# Nanobody substitutions against a DUF1871 family protein

Target, a DUF1871 family protein from an unclassified Paenibacillus: MNISYDKVEDVINKWDPINLFPLFPPDEYKKEIDFIANFTKKSNDTKEIANYIYVIFTEHFGETVFDKDRDECLTIANSLLE

Starting nanobody, numbered sequentially along its chain: QVQLQESGGGVVGPGGSLRLACAFSGRTFGIYSTAWFRQTPGEERDFVAAILSAIGRISYGDFVEGRFTITRDNAKNTVNLQMNFLKPEDTADYYCAALQKLSRDDYVVYWGQGTQVTVSS

The two are predicted to dock like this:
């Protein structure tokens, strides 16, 4: 299954793991969405995608702000493949 | 429990500069995002700039076009907005806001009272 950019955007924005919405513009996660969408062109393995989501948000926001665990990231990765 | 106080607004001519400051006081532990917004009468609040995390993920509204710079001064407990090359359309009330994490899933937004920026000849 090919995961579209729009699917990644929809899932990540609805997840809103940093609690940015509705205060900030709807494209505030664009950097993270771009990275994730590009990664999903290279892998459709849910465990690999979940780890990448964890790493990207940890690197961009830090462990203090991004406090979701890898199991939650796996749930998000599964949502991308629905 | 967190108080925000804006300062630095005023009247300048086109092309001028102003530096806004947002000072934090009270129970500031757990503040993870600080932002500037602006509003003109009859319009929705516009996003200007934010520092979205403690490690410095910064975002700007499209209309900023490189003219404004947001910075954090941890020693003074302020977030500052340097505004250069001001245009009449930048005239607005400027508000700072802060997001505070209270628990894993519990967040609060605090707003300042605003500071007026007027760009006119």
């Amino acid at each position: 299954m090919n995961i579209s950019y729009d699917k990644v955007e929809d899932v990540i924005n609805k997840w809103d793991p940093i609690n940015l919405f509705p205060l900030f513009p709807p494209d505030e996660y664009k950097k993270e969405i771009d990275f994730i969408a590009n990664f999903t062109k290279k892998s459709n393995d849910t465990k690999e995608i979940a780890n990448y989501i964890y790493v990207i948000f940890t690197e961009h926001f830090g462990e203090t702000v991004f406090d979701k665990d890898r199991d939650e990231c796996l749930t998000i990765a599964n949502s991308l493949l629905e | 429990q967190v108080q925000l106080q804006e300062s630095g607004g005023g009247v300048v001519g086109p092309g001028g500069s102003l530096r806004l400051a947002c000072a934090f006081s009270g129970r500031t532990f757990g503040i993870y995002s600080t932002a500037w917004f602006r509003q003109t009468p009859g319009e929705e609040r516009d996003f200007v700039a934010a520092i979205l995390s403690a490690i410095g993920r910064i975002s700007y509204g499209d209309f900023v076009e490189g003219r404004f710079t947001i910075t954090r001064d941890n020693a003074k407990n302020t977030v500052n907005l340097q505004m250069n090359f001001l245009k009449p359309e930048d005239t607005a009330d400027y508000y700072c806001a802060a997001l505070q994490k209270l628990s894993r899933d519990d967040y609060v937004v605090y707003w300042g009272q605003g500071t007026q920026v007027t760009v006119s000849s």

Every structure and outcome here is computed, and none is measured.

## Ser53→Ala/Arg57→Gln

In CDR2 of the starting nanobody, Ser53 and Arg57 rest against target Phe61, and Arg57 forms salt bridges with target Glu28 and Glu32. Is Ser53→Ala/Arg57→Gln positive, negative or null for affinity?

Prediction: Strongly negative. The candidate has no reliable modelled pose, so the cause is unclear. The starting design remains the current lead.

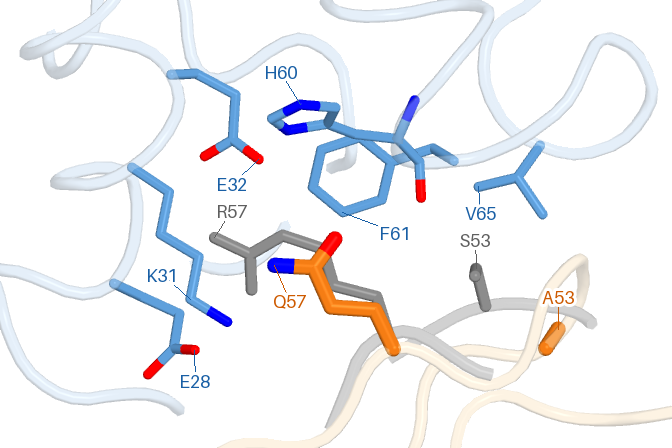
Ser53→Ala/Arg57→Gln laid onto the earlier pose near target Glu28, Glu32 and Phe61, with old side chains gray, new ones orange and target residues blue. Each close-up shows one of several predicted models, with close polar atoms joined by dashes; some don't hold up in repeat predictions, and the text doesn't count them.

## Lys101→Ile

Lys101 in CDR3 forms a salt bridge with target Asp67. Is isoleucine likely to harm binding?

Prediction: Yes, likely harmful. Ile101 only grazes target Thr64, and binder Arg104 also loses its salt bridge to target Glu72. The lost charge pairing probably explains the decline.

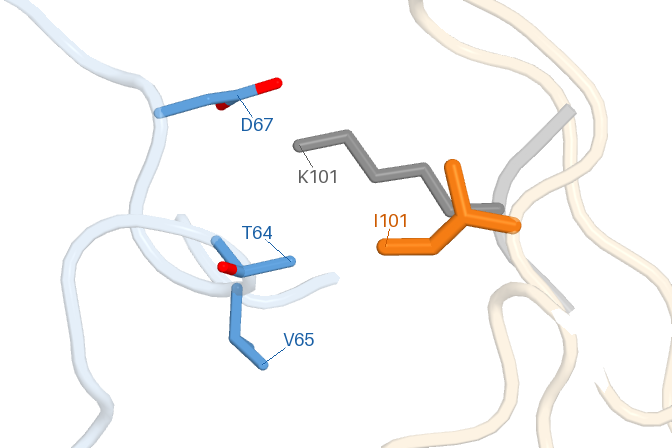
Lys101→Ile near target Thr64, Val65 and Asp67.

## Ala50→Tyr

Ala50 in CDR2 lies against target Phe24. Is the tyrosine candidate better, worse or tied with the current lead?

Prediction: Worse. No dependable pose emerges, though a large ring may simply not fit beside Phe24.

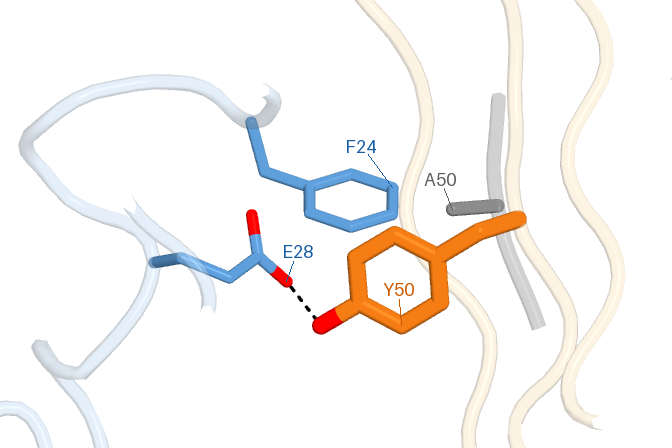
Ala50→Tyr near target Phe24 and Glu28.

## Asp105→Gly

Asp105 in CDR3 forms a salt bridge with target Lys68. Does glycine make the nanobody stick better?

Prediction: Yes, much better, and this becomes the current lead. Gly105 makes no lasting contact, but the pose shifts: binder Tyr32 moves from target Val65 to Asn19, Ala35 from target Phe24 to Leu23, and Ser59 meets target Phe24. Glycine's flexibility may permit a fit worth more than the salt bridge.

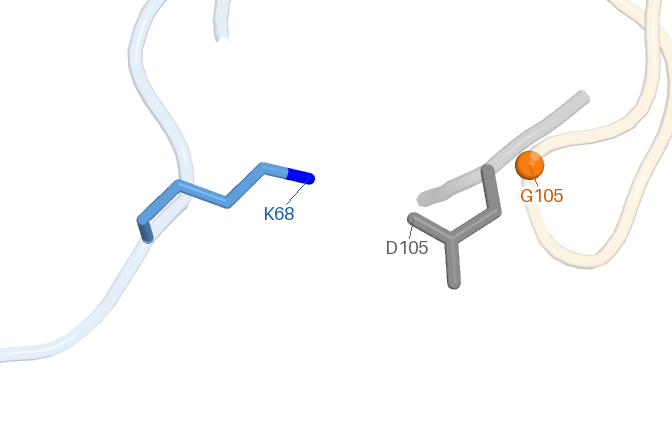
Asp105→Gly near target Lys68.

## Tyr32→Thr/Arg57→Tyr

Tyr32 in CDR1 hydrogen-bonds to the backbone of target Ile18 and lies against Ile18 and Asn19. Arg57 engages target Glu28, Glu32 and Phe61. Is this pair positive, negative or null for affinity?

Prediction: Negative. Thr32 loses steady contact, while Tyr57 trades salt bridges for packing against target Leu20 and Phe24, still hydrogen-bonding to Glu28. Threonine may be too short, but neither substitution is isolated.

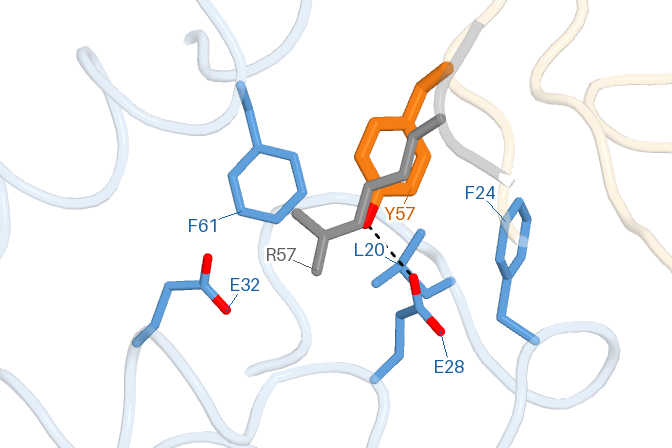
Arg57→Tyr near target Leu20, Phe24, Glu28 and Phe61.

## Leu99→Lys

Leu99 in CDR3 sits against target Leu23. Is lysine likely to harm binding?

Prediction: No, likely beneficial, and the candidate becomes the current lead. Lys99 keeps the Leu23 contact and hydrogen-bonds to the backbone of target Asn19 and Phe21; binder Tyr107 also gains a hydrogen bond to Asn19. Lysine apparently suits this loop because its hydrocarbon stem packs while its amine reaches backbone carbonyls.

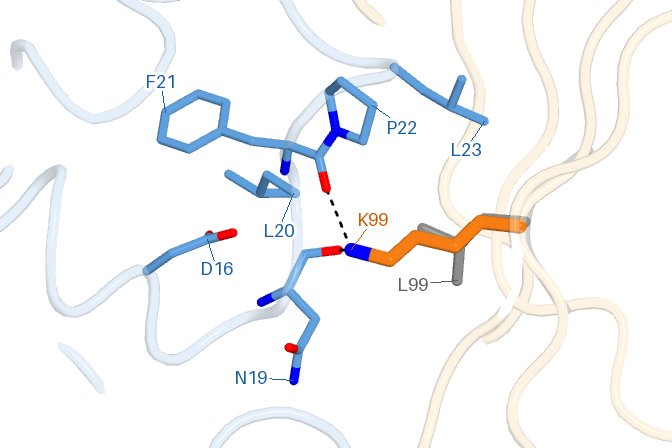
Leu99→Lys near target Asn19, Phe21 and Leu23.

## Leu52→Phe/Lys99→Arg

Leu52 in CDR2 contacts target Phe24, and Lys99 bonds to the backbone of target Asn19 and Phe21. Is this candidate better, worse or tied?

Prediction: Much worse. Phe52 adds contacts with target Ile18, Leu20 and Val65, but Arg99 loses the Asn19 backbone bond and binder Tyr32 loses its bond to Ile18. Either larger side chain could be disturbing the fit.

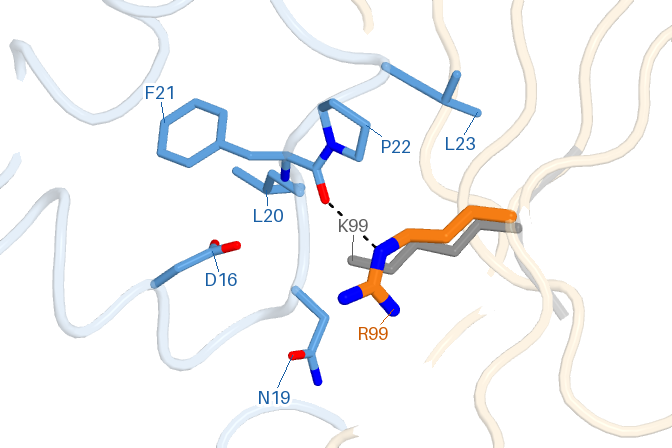
Lys99→Arg near target Asn19, Phe21 and Leu23.

## Ser33→Asp

Ser33 in CDR1 only brushes target Leu23 and Phe24. Does aspartate make the nanobody stick better?

Prediction: No, binding becomes much worse. Asp33 skims target Asn19 and Leu23, and neighbouring binder Tyr32 loses its hydrogen bond to target Ile18. A charge is probably costly beside this largely nonpolar loop.

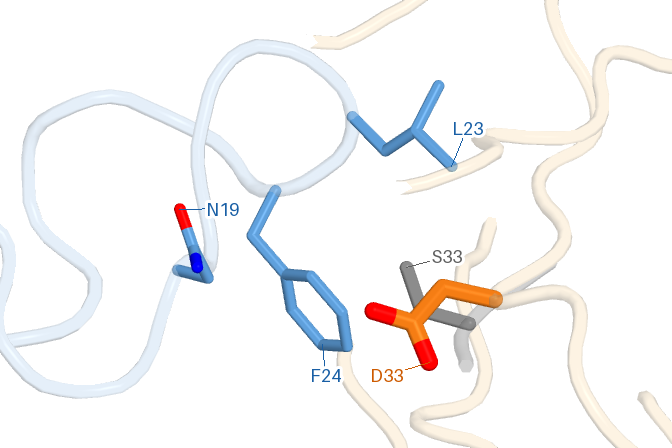
Ser33→Asp near target Asn19, Leu23 and Phe24.

## Ser33→Gly

The current lead retains Ser33, lightly touching target Leu23 and Phe24. Is glycine positive, negative or null for affinity?

Prediction: Strongly negative. Gly33 grazes Leu23, and binder Ala97 stops packing against that residue, too little to explain the drop. Since aspartate also fares badly, serine may help shape CDR1.

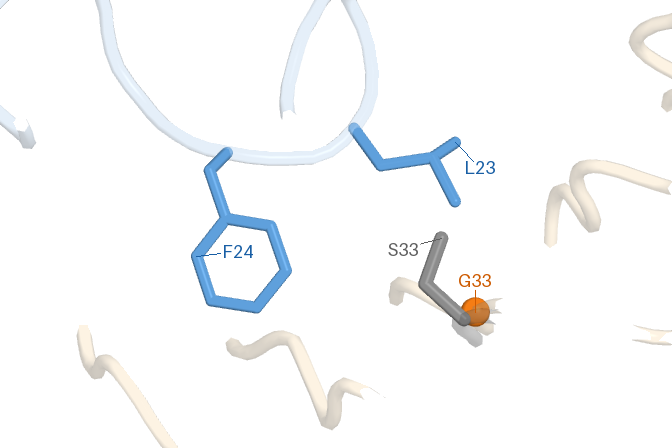
Ser33→Gly near target Leu23 and Phe24.

## Ile51→Met/Ser59→Tyr

In CDR2, Ile51 hardly reaches target Phe24, while Ser59 contacts it and hydrogen-bonds to target Glu28. Is this pair likely to harm binding?

Prediction: Yes, likely very harmful. Met51 stays marginal, and Tyr59 packs against Phe24 and Glu28 without the hydrogen bond. Binder Ile55 and Arg57 both leave target Phe61, suggesting that one or both substitutions displace CDR2.

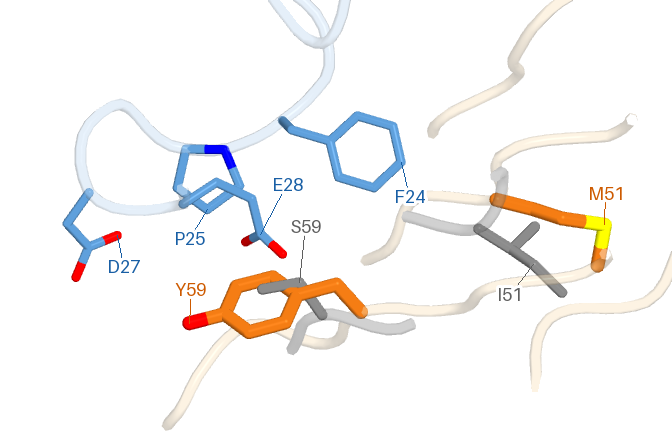
Ile51→Met/Ser59→Tyr near target Phe24, Pro25 and Glu28.

## Tyr32→His/Ala50→Phe

Binder Tyr32 lies against target Ile18 and Asn19, and Ala50 against target Phe24. Is this candidate better, worse or tied?

Prediction: Much worse. His32 keeps the backbone bond to Ile18 but loses the packing. Phe50 contacts target Phe24 and Glu28, and the pose shifts, taking binder Leu52 and Ser59 off Phe24. Crowding at position 50 would fit the tyrosine result, though histidine may contribute.

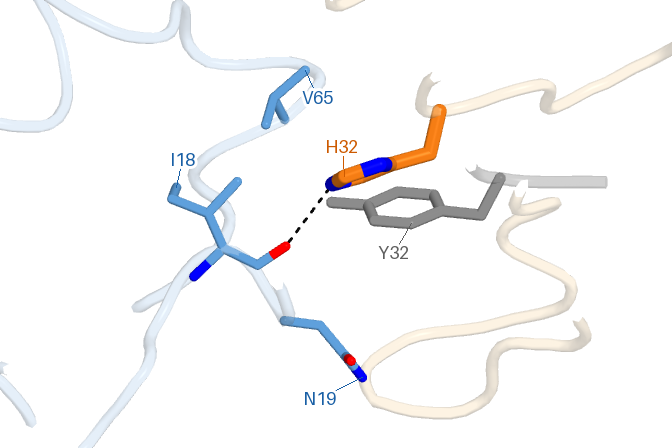
Tyr32→His near target Ile18, Asn19 and Val65.

## Ser59→Asp

Binder Ser59 touches target Phe24 and hydrogen-bonds to target Glu28. Does aspartate make the nanobody stick better?

Prediction: No, binding stays roughly where it is, and serine is kept. Asp59 contacts both residues but loses the hydrogen bond and sits near the like charges of target Asp27 and Glu28. Compact size may matter more here than that bond.

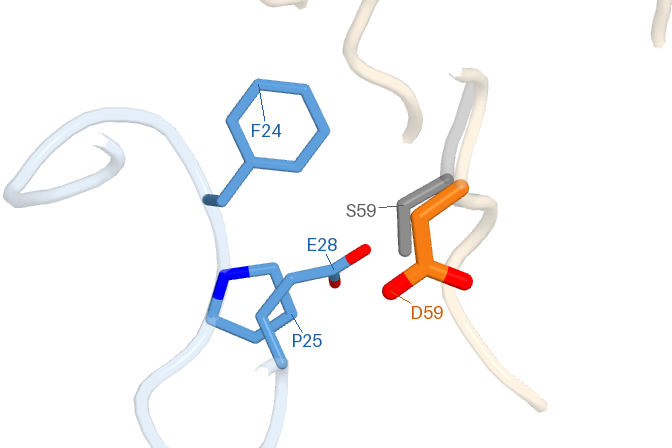
Ser59→Asp near target Phe24, Pro25 and Glu28.

## Thr28→Ile/Ser53→Phe

In the current lead, neither Thr28 in CDR1 nor Ser53 in CDR2 steadily touches the target. Is this pair positive, negative or null for affinity?

Prediction: Positive, and both substitutions carry forward. Neither new side chain makes a lasting contact, so contacts do not explain the gain. An effect on loop shape is possible, from either substitution or both.

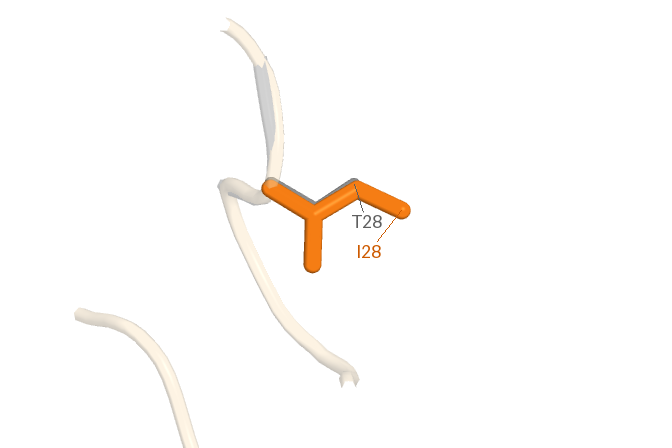
Thr28→Ile, with no target residue close enough to draw.

## Thr34→Leu/Val109→Trp

Thr34 in CDR1 grazes target Leu23, and Val109 in CDR3 rests on target Pro22. Is this pair likely to harm binding?

Prediction: Yes, likely harmful. The new residues touch the same partners, while binder Ile55 leaves target Val65 and Tyr107 loses its hydrogen bond to target Asn19. Despite polar contacts gained elsewhere, added bulk at either position may unsettle the fit.

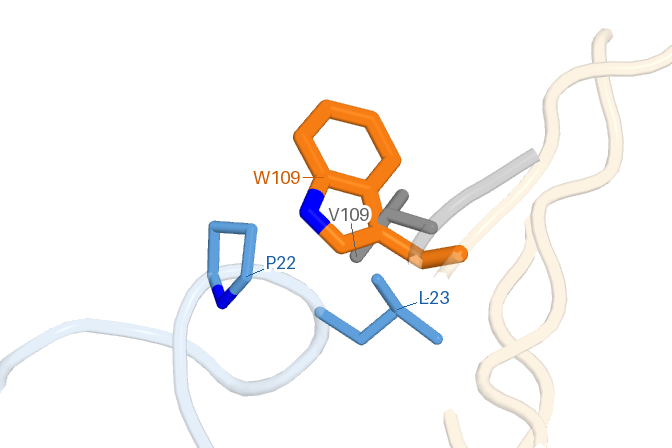
Val109→Trp near target Pro22 and Leu23.

## Tyr107→Trp

Tyr107 in CDR3 lies against target Asn19 and hydrogen-bonds to it. Is the tryptophan candidate better, worse or tied?

Prediction: A tie, so tyrosine stays. Trp107 keeps the packing without the hydrogen bond, suggesting that an aromatic face is enough.

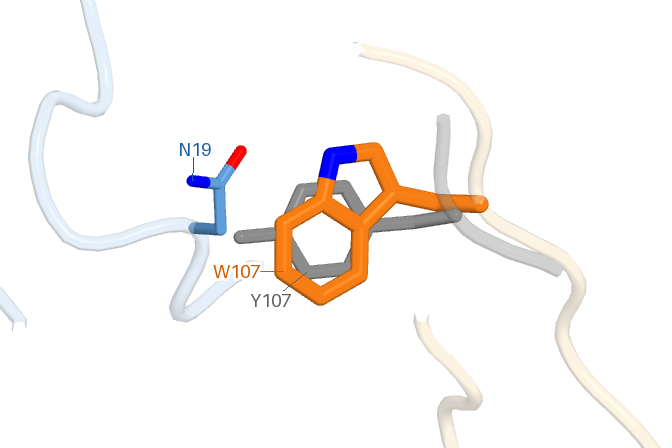
Tyr107→Trp near target Asn19.

## Tyr32→His/Ala35→Tyr

In CDR1, Tyr32 contacts target Ile18 and Asn19, and Ala35 contacts target Leu23. Does this pair make the nanobody stick better?

Prediction: No, binding worsens. His32 again keeps only the backbone bond. Tyr35 reaches target Leu23 and Phe24, but binder Leu52 leaves Phe24 and Lys99 loses its backbone bond to target Phe21. Lost packing at 32, crowding at 35 or both could be responsible.

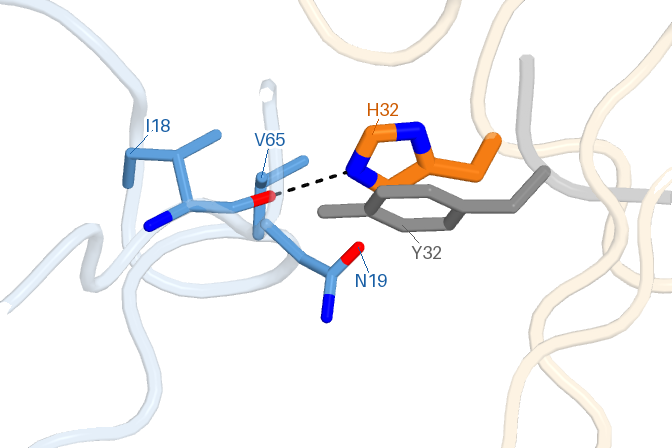
Tyr32→His near target Ile18, Asn19 and Val65.

## Ala97→Ser

Ala97, at the base of CDR3, just brushes target Leu23. Is serine positive, negative or null for affinity?

Prediction: Null, most likely, and alanine stays. Ser97 sits against Leu23, but so small a polar addition probably offers little to a nonpolar partner.

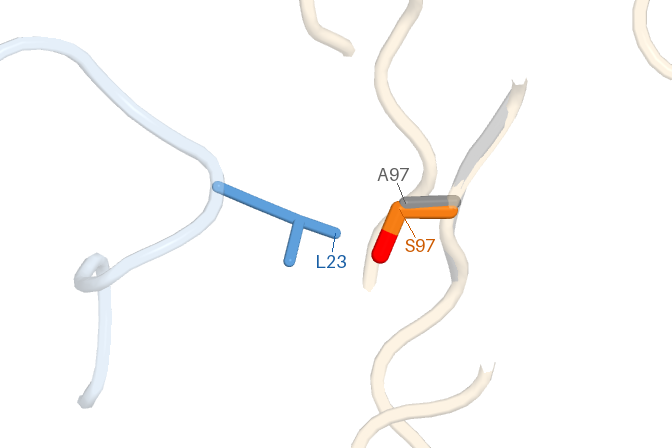
Ala97→Ser near target Leu23.

## Arg57→Leu

Binder Arg57 forms a salt bridge and a backbone hydrogen bond with target Glu28, and lies against target Phe61. Is leucine likely to harm binding?

Prediction: No, likely neutral, and arginine is kept. Leu57 exchanges those interactions for packing against target Phe24, which may compensate. The earlier losses involving position 57 therefore need not reflect its missing charge.

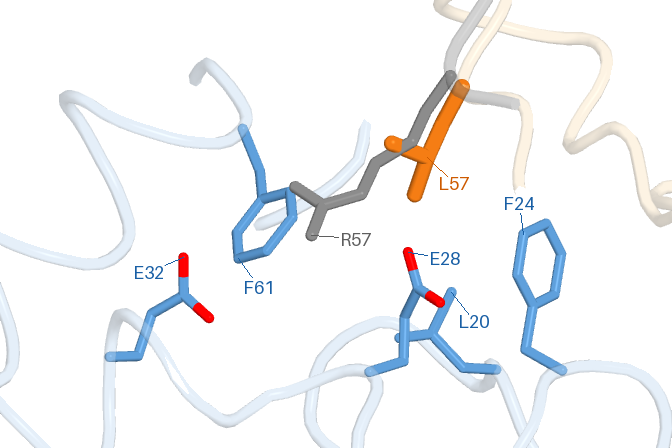
Arg57→Leu near target Phe24, Glu28 and Phe61.

## The final design

The best design carries Thr28→Ile/Ser53→Phe/Leu99→Lys/Asp105→Gly. It has a confidently modelled interface and is predicted to bind far better than the starting nanobody.

Final sequence: QVQLQESGGGVVGPGGSLRLACAFSGRIFGIYSTAWFRQTPGEERDFVAAILFAIGRISYGDFVEGRFTITRDNAKNTVNLQMNFLKPEDTADYYCAAKQKLSRGDYVVYWGQGTQVTVSS

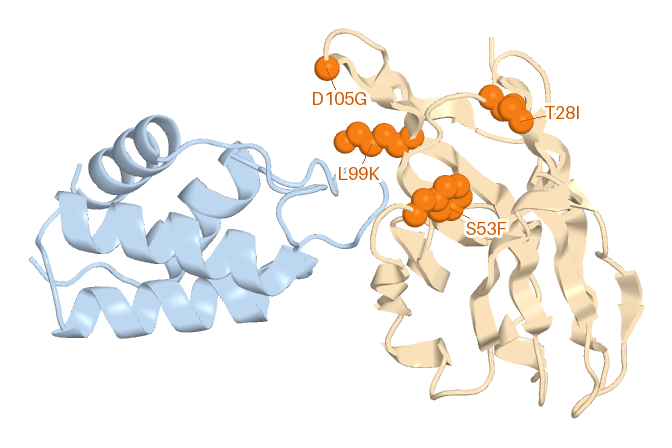
The whole final complex, with the target pale blue, the binder pale orange and side chains that differ from the start as orange spheres.

## What this target wants

The predictions favor a close fit around the target loop from Ile18 to Pro25. Binder Ala35 and Phe37 cover Leu23, Ala50 and Leu52 meet Phe24, and Phe47 and Val109 rest on the prolines. Nearby, binder Ile55 covers target Phe61 and Val65.

They also favor hydrogen bonds to that loop's backbone, from lysine at binder position 99 and tyrosine at 32, although Tyr32 is never changed alone. Serine is preferred at 33 and glycine at 105, with Ile28 and Phe53 supported only as a pair. Position 107 accepts tyrosine or tryptophan, 59 serine or aspartate, and 57 arginine or leucine.

The predictions argue against large rings at 50, aspartate or glycine at 33 and, in the starting pose, isoleucine at 101. Added bulk at 35, 52, 59 or 109 is suspect, though tested only in pairs. Preserving the fit around the target loop appears to matter more than keeping every salt bridge.